Editing a nanobody against a YdhG-like domain-containing protein

The target is a YdhG-like domain-containing protein: MNPSERIDQQIAALNDWRGHMMTRLRKLILEADPDITEEWKWETAVWSHQGLVCAVGAFKQTIKMNFFQGAFLEDPQKLFNAGLDAKKTRAIDFREGHTVDESALKDLIRAAVAHNSGGKRG

The starting nanobody, numbered sequentially along its chain, is: EVQLVESGGGLVQPGGSLTLSCAASGFTISDYEPAWYRQAPGKKRELVAYIDILGEPDYMKSVKGRFTISRDNAKNSVYLQMNSLRAEDTAVYYCAAERFFGEPSYWGQGTLVTVSS

In silico complex, binder last:
């Protein structure tokens, strides 16, 4: 089963707002850059562009979007609200009813892509 | 069968050291984020240390500089080196292997650490 099919399965198994949110976030990730690829790593939906960009996963009350290099990104709209003390990663925890600033989120995703394209980090 | 088995707990004097070990079987520890939690009597279980999916360790503030989490992928094991132990470190320590996203997926049975003069 390829990565996109596994992500389809995960979303289909969520019969509530979390499935809708994952679908929306996946759409925004793919819209941010046509060269982003979908991967299935660590039992998790992962998106890459010359390295890891972000991951999205479901919790009981939360959808979490993790940015692997988030600590190095400008976040002018203060979208990051989780993992704020981590060395490299940052995350956005979405709860039911959260409004998604789609433009700001796409800008953040593009910043992550640009970070990867600017040079390799170990 | 999936298992996490802790060892290394015991009684130690303040200022002493202990090494906790956790052997994983039935799954590959490097696909997960290993963590140590602890629970003191009458308190909530709290996250002590973990290694993220990128291999970076992190610690709760009260143990930073005193505790070191490490992983040996060849032995499918994770460790917690505890130095400069204090009475407030007394707790049952639990090894966990957390899914990259989510609640801890697997838990050990716990090992008691008592720090007493």
């Amino acid at each position: 089963m390829n990565p996109s099919e596994r992500i389809d399965q995960q979303i289909a198994a969520l019969n509530d707002w979390r499935g809708h949110m994952m679908t929306r976030l996946r759409k925004l990730i793919l819209e941010a850059d046509p060269d982003i690829t979908e991967e299935w790593k660590w039992e998790t939906a992962v998106w890459s562009h010359q390295g890891l960009v972000c991951a999205v996963g479901a919790f009981k009350q939360t959808i979490k979007m993790n940015f692997f290099q988030g600590a190095f990104l400008e976040d002018p709209q203060k979208l990051f609200n989780a993992g704020l003390d981590a060395k490299k990663t940052r995350a956005i925890d979405f709860r039911e009813g959260h409004t998604v600033d789609e433009s700001a989120l796409k800008d953040l995703i593009r910043a992550a892509v640009a970070h990867n394209s600017g040079g390799k980090r170990g | 069968e999936v298992q996490l088995v802790e060892s290394g707990g015991g009684l130690v004097q303040p200022g002493g050291s202990l090494t906790l070990s956790c052997a994983a079987s039935g799954f590959t520890i490097s696909d997960y984020e290993p963590a140590w939690y602890r629970q003191a009597p009458g308190k909530k279980r709290e996250l002590v240390a973990y290694i993220d999916i990128l291999g970076e360790p992190d610690y709760m503030k009260s143990v930073k500089g005193r505790f070191t989490i490490s992983r040996d992928n060849a032995k499918n094991s994770v460790y917690l080196q505890m130095n400069s132990l204090r009475a407030e470190d007394t707790a049952v320590y639990y090894c966990a292997a957390e899914r990259f996203f989510g609640e801890p997926s697997y838990w050990g049975q716990g090992t008691l650490v008592t720090v007493s003069s």

Every structure and outcome described here is a computational prediction about the binding interface, and none is measured.

1. The model says that F100->G weakens the interface relative to the starting design, which is our template until a candidate improves on it. Binder F100, in CDR3, lies against target W42, T44, A55 and F68. With glycine there, no reliable bound arrangement emerges. Removing the ring probably leaves this largely hydrophobic patch uncovered and may loosen the loop, so the template keeps F100.

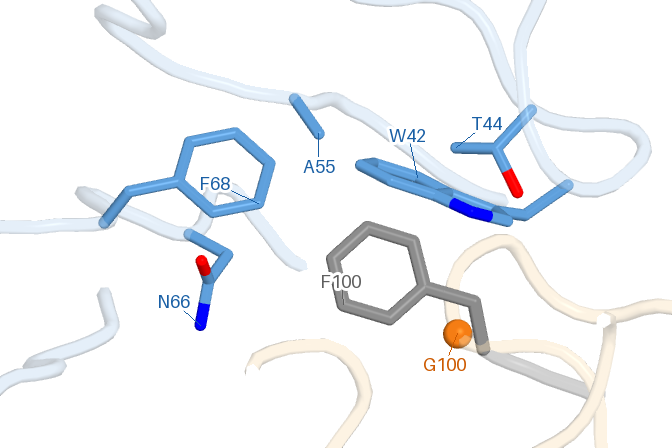
F100->G, with the variant laid onto the template's pose, shows the old side chain in gray, the new residue in orange and target W42, T44, A55, N66 and F68 in blue. In every panel, a dashed line is a polar contact in that particular model; some don't hold up in repeat predictions, and the text doesn't count them.

2. Adding F100->Y to the template should leave binding about the same. Tyrosine keeps an aromatic ring against target W42, T44 and F68, loses contact with A55 and gains a hydrogen bond to N66. The polar gain may simply offset the lost packing, and the template is unchanged.

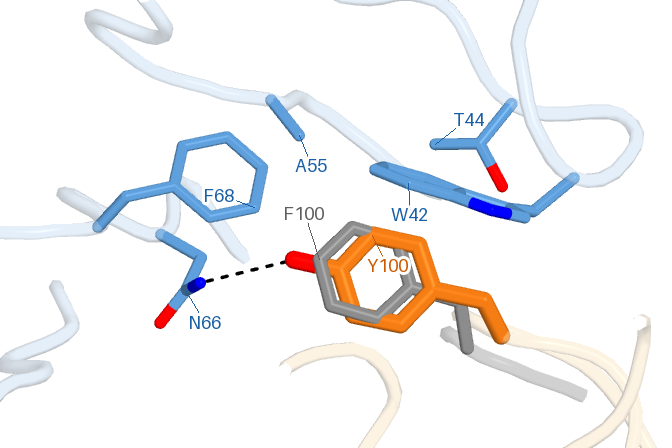
F100->Y is shown among target W42, T44, A55, N66 and F68.

3. For F101->Y, the predicted outcome is essentially no change in affinity. Binder F101, also in CDR3, covers target T44, A55, V56, G57, F59, K64 and N66, whereas tyrosine makes only a backbone hydrogen bond to K64. Elsewhere, binder D31 gains contact with target W42, and binder F100 leaves target F68. The contacts do not explain why so much rearrangement costs so little. The edit is not kept.

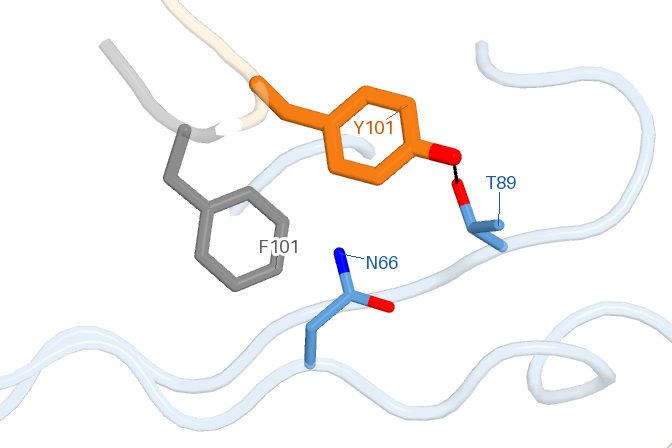
F101->Y is shown near target N66 and T89, with the old binder laid onto the new pose.

4. The model says that R99->K leaves the interface about as strong as before. In CDR3, binder R99 only grazes target E43, while the lysine rests against target F59. Binder F100 trades target W42 and F68 for F59 and K64, binder F101 loses target T44, and binder D31 gains target W42. Even an edit that preserves charge can thus redistribute contacts. The template stays as it is.

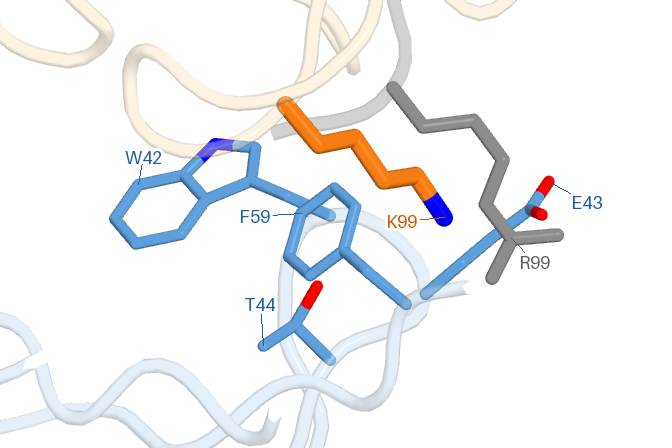
R99->K is shown with target W42, E43, T44 and F59.

5. Adding L54->Y and R99->K together should make binding weaker. In the template, CDR2 residue L54 touches target F68 and binder R99 brushes target E43, but this candidate cannot be placed on the target with confidence. Since R99->K alone is neutral on this template, suspicion falls on the tyrosine or on the pairing. Its ring may be too bulky for the space beside F68. Neither edit is carried forward from this candidate.

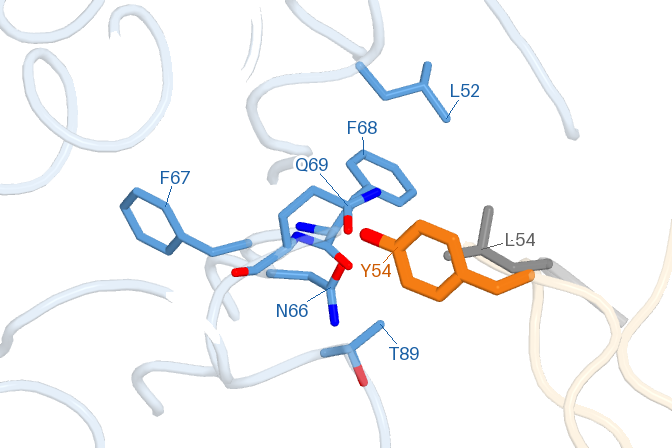
L54->Y is shown near target L52, N66, F67, F68, Q69 and T89, with the variant laid onto the template's pose.

6. For D31->N with G102->S, the predicted outcome is a gain of affinity. In CDR1, D31 scarcely reaches target W42, whereas N31 lies against it and hydrogen-bonds to target E43. CDR3 position 102 only skims target F59, before and after. Replacing a carboxylate with a neutral amide plausibly removes repulsion from E43 and supplies a hydrogen-bond donor, but neither edit is tested alone, so the credit belongs to the pair. Both enter the template.

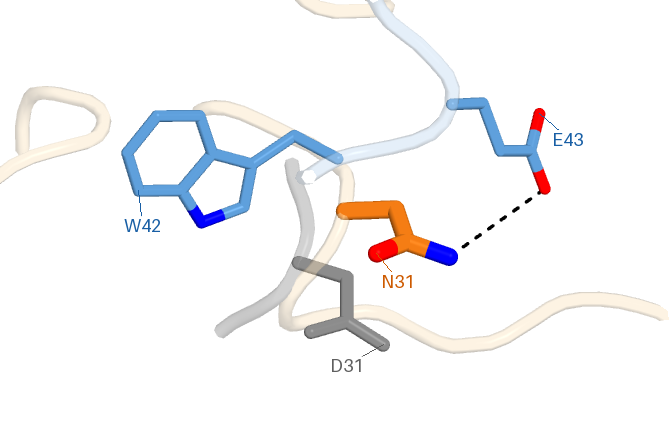
D31->N is shown beside target W42 and E43.

7. The model says that E103->D leaves the strength of the interface intact. Neither acid makes a lasting target contact from this CDR3 position, which may be why shortening the side chain matters little. Binder L54 picks up target W42 without a net benefit, and the template keeps E103.

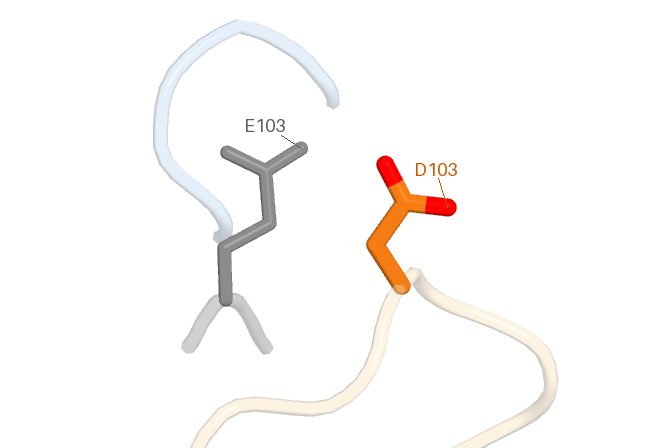
E103->D is shown with the old binder laid onto the new pose and no target residue close enough to draw.

8. Adding F101->L should make binding tighter. In the current template, F101 makes only glancing contact with target K64 and N66. Leucine settles against target T44, A55, V56, K64 and N66, and its backbone hydrogen-bonds to that of target A58. Binder F100 also gains a backbone hydrogen bond to target T44, binder E103 reaches target K60, and target W42 gains binder L54 while losing binder N31. A smaller, branched side chain may let the loop sit closer to the target's strands than either aromatic ring does. This candidate becomes the template.

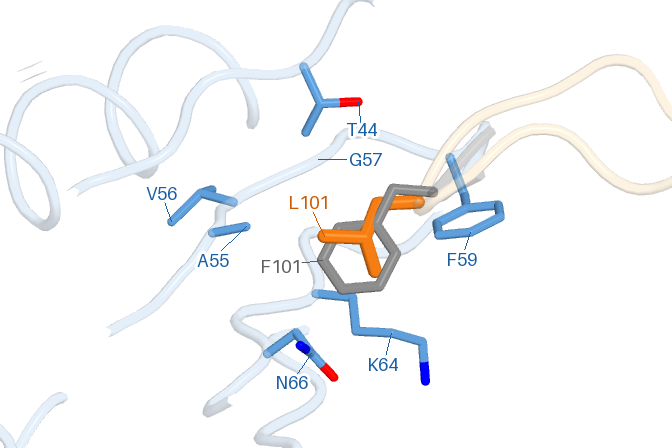
F101->L is shown against target T44, A55, V56, G57, F59, K64 and N66.

9. For F100->Q, the predicted outcome is a large loss of affinity. Glutamine abandons target W42, T44, A55 and F68, along with the backbone bond to T44, and merely brushes F59, K64 and N66. Binder L101 loses target V56 and its bond to A58, and binder L54 loses target W42. New hydrogen bonds from binder R99 to target T44 and the W42 backbone do not compensate. A polar amide seems a poor substitute for a ring here, and the edit is dropped.

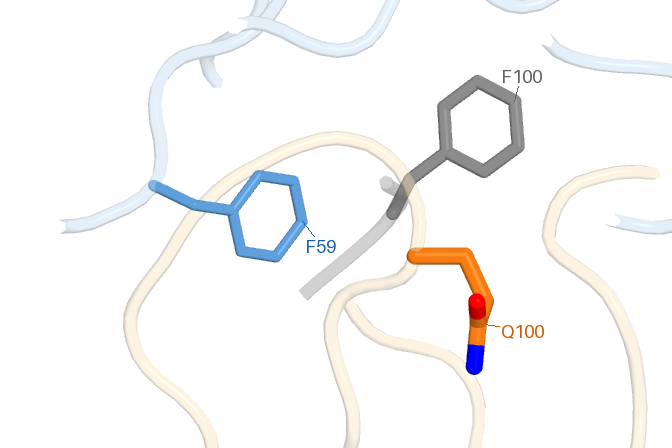
F100->Q is shown near target F59, with the old binder laid onto the new pose.

10. The model says that F100->I greatly weakens the interface. Isoleucine still touches target W42 and T44 but loses A55, F68 and the backbone bond to T44. Also gone are the links from binder L54, L101 and E103 to target W42, A58 and K60, respectively. Hydrophobicity alone is apparently insufficient: of the replacements tried, only tyrosine is tolerated, which suggests a need for the reach and flat face of a ring. F100 stays.

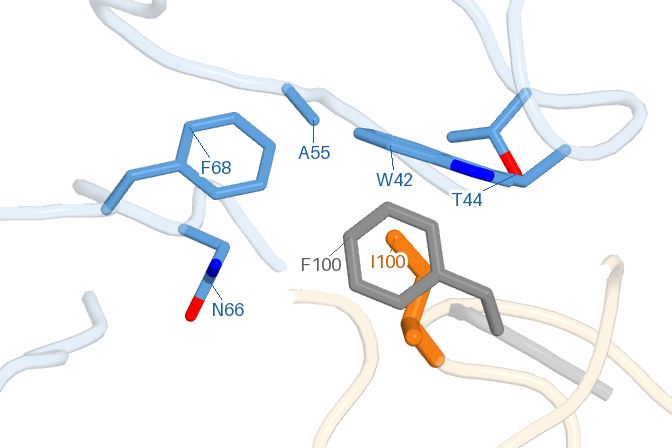
F100->I is shown among target W42, T44, A55, N66 and F68.

11. Adding R99->K to the present template should make binding tighter. By now R99 forms a salt bridge with target E43, and lysine keeps that bridge while also packing against E43. Binder N31 regains target W42 and gains both packing and a hydrogen bond with E43, perhaps because the slimmer lysine leaves it room. The same edit is neutral in candidate 4, so its value appears to depend on the edits adopted since. K99 joins the template.

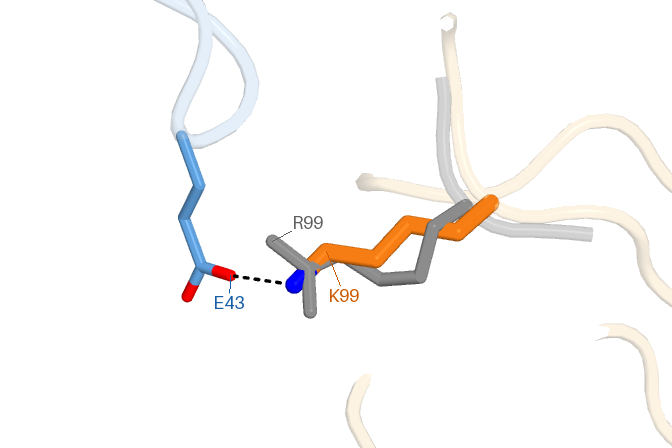
R99->K is shown beside target E43.

12. For I53->V, the predicted outcome is a loss of affinity. Both side chains touch target W42 from CDR2, but with valine the neighbouring binder residue L54 loses target F68. The extra carbon of isoleucine may help position the loop to reach both aromatic residues. The template retains I53.

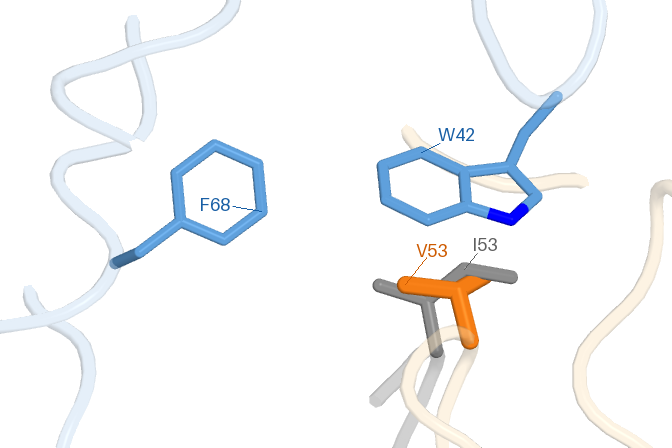
I53->V is shown with target W42 and F68.

13. The model says that K99->N weakens the interface severely. Asparagine, short and uncharged, makes no stable target contact, so the salt bridge and packing with target E43 disappear. Binder N31 also loses its hold on E43, and binder L54 leaves target W42, while binder L101 gains target G57. A long, positive side chain seems to organize the contacts around E43, and K99 stays.

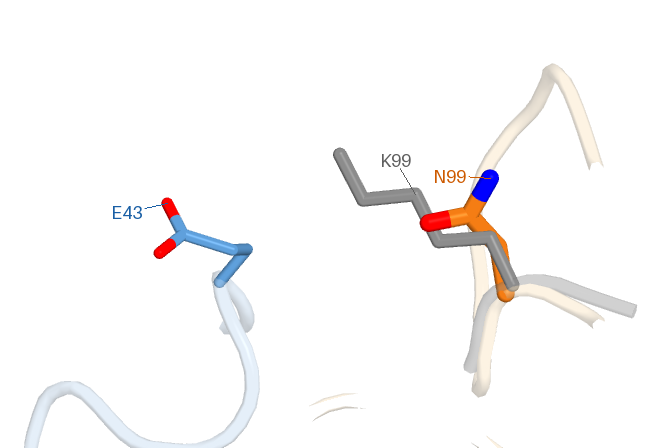
K99->N is shown near target E43.

14. Adding E33->N and E103->D together should make binding weaker. CDR1 position 33 has no lasting target contact in either form. Binder E103 now rests against target F59 and K60, while aspartate keeps F59 and hydrogen-bonds to the K60 backbone. Binder L54 loses target F68, as in candidate 12. This candidate alone cannot tell us which edit is responsible, and neither is kept.

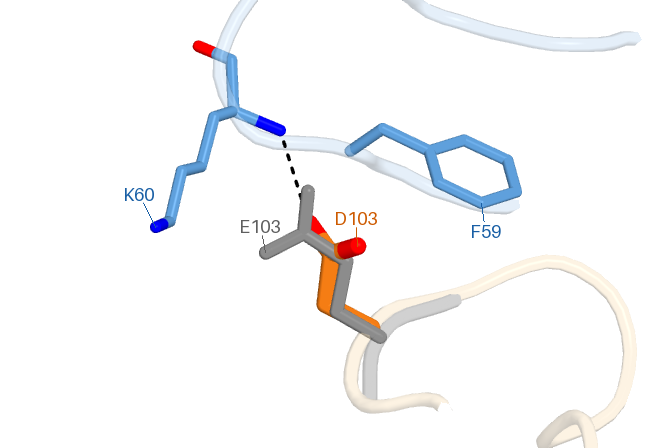
E103->D is shown beside target F59 and K60.

15. For K99->Y with E103->Q, the predicted outcome is a large loss of affinity. The template's K99 pairs with target E43 and its E103 lies against target F59 and K60, but the edited binder has no dependable bound position. Both edits remove a charge next to an oppositely charged target residue. Losing the E43 salt bridge would fit candidate 13, although the two effects are not separated here. The template is unchanged.

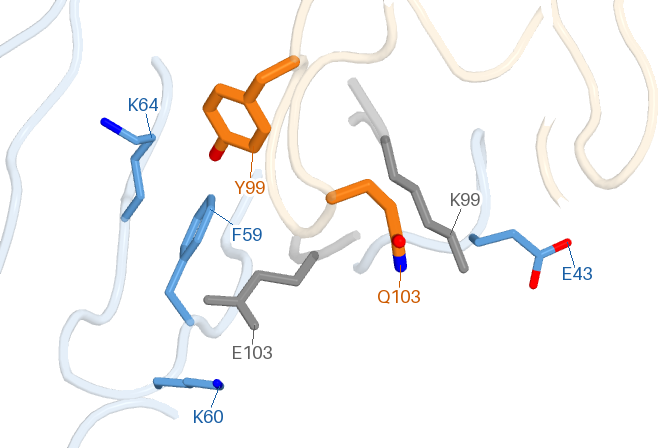
K99->Y and E103->Q are shown with target E43, F59, K60 and K64.

16. The model says that S30->R neither strengthens nor weakens the interface appreciably. Serine and arginine alike only graze target W42 from CDR1. The position probably lies at the rim, where a long, charged side chain can extend into solvent. The edit is not adopted.

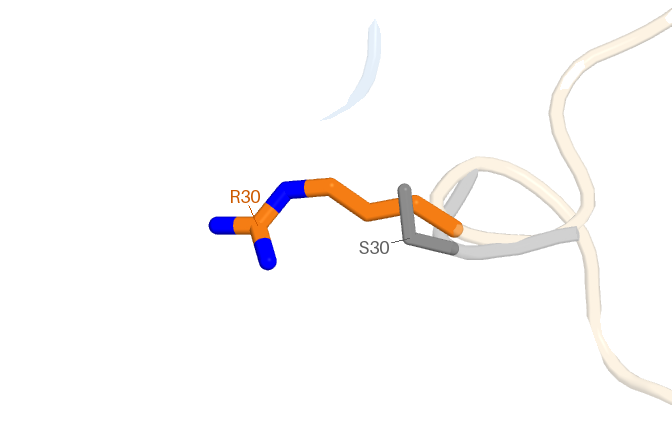
S30->R is shown with no target residue close enough to draw.

17. Adding E103->D alone should make binding no different. As in candidate 14, aspartate keeps target F59 and exchanges packing against K60 for a hydrogen bond to its backbone. The loss in that candidate therefore points to E33->N, alone or in combination. Since binder E33 has no steady contact with the target, any such effect is presumably indirect. The template keeps E103.

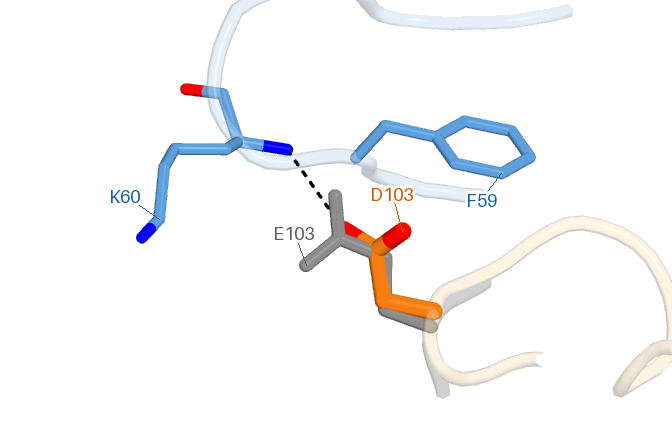
E103->D is shown with target F59 and K60.

The best design is candidate 11, which carries D31->N, R99->K, F101->L and G102->S. It is predicted to bind far better than the starting design, with moderate confidence in the modelled interface. Its sequence is: EVQLVESGGGLVQPGGSLTLSCAASGFTISNYEPAWYRQAPGKKRELVAYIDILGEPDYMKSVKGRFTISRDNAKNSVYLQMNSLRAEDTAVYYCAAEKFLSEPSYWGQGTLVTVSS

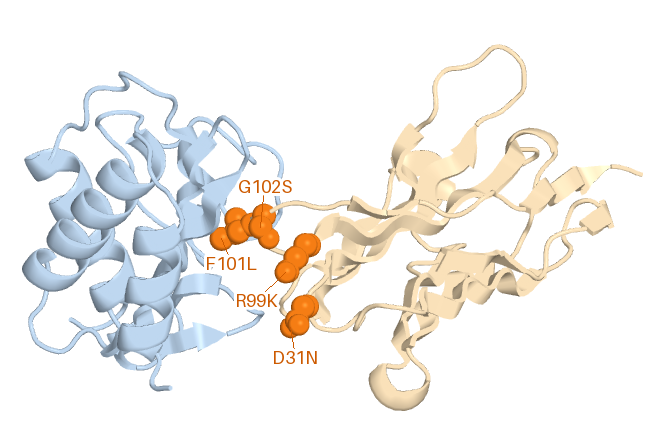
The whole final complex is shown with the target in pale blue, the binder in pale orange and the side chains that differ from the start as orange spheres.

The predictions favor a binder that brings two hydrophobic CDR3 residues of different shape to this target. Position 100 needs an aromatic ring for the patch formed by target W42, T44, A55 and F68. Position 101 does best with leucine, which lies along the target's strands and makes a backbone hydrogen bond with A58. Beside this core, target E43 is best met by lysine at binder position 99, once the other edits are present, together with binder N31, whose benefit is seen only alongside S102.

CDR2 extends the hydrophobic surface, with I53 against target W42 and L54 against target W42, L52 and F68. Binder E56 adds a salt bridge to target K88 and binder P57 a backbone hydrogen bond to target K87, though neither position is varied. Binder position 103 accepts either acid, and position 30 tolerates arginine. The predictions disfavor removing the ring at 100, removing the positive charge at 99 and shortening I53. Less directly, they also caution against tyrosine at 54 and asparagine at 33.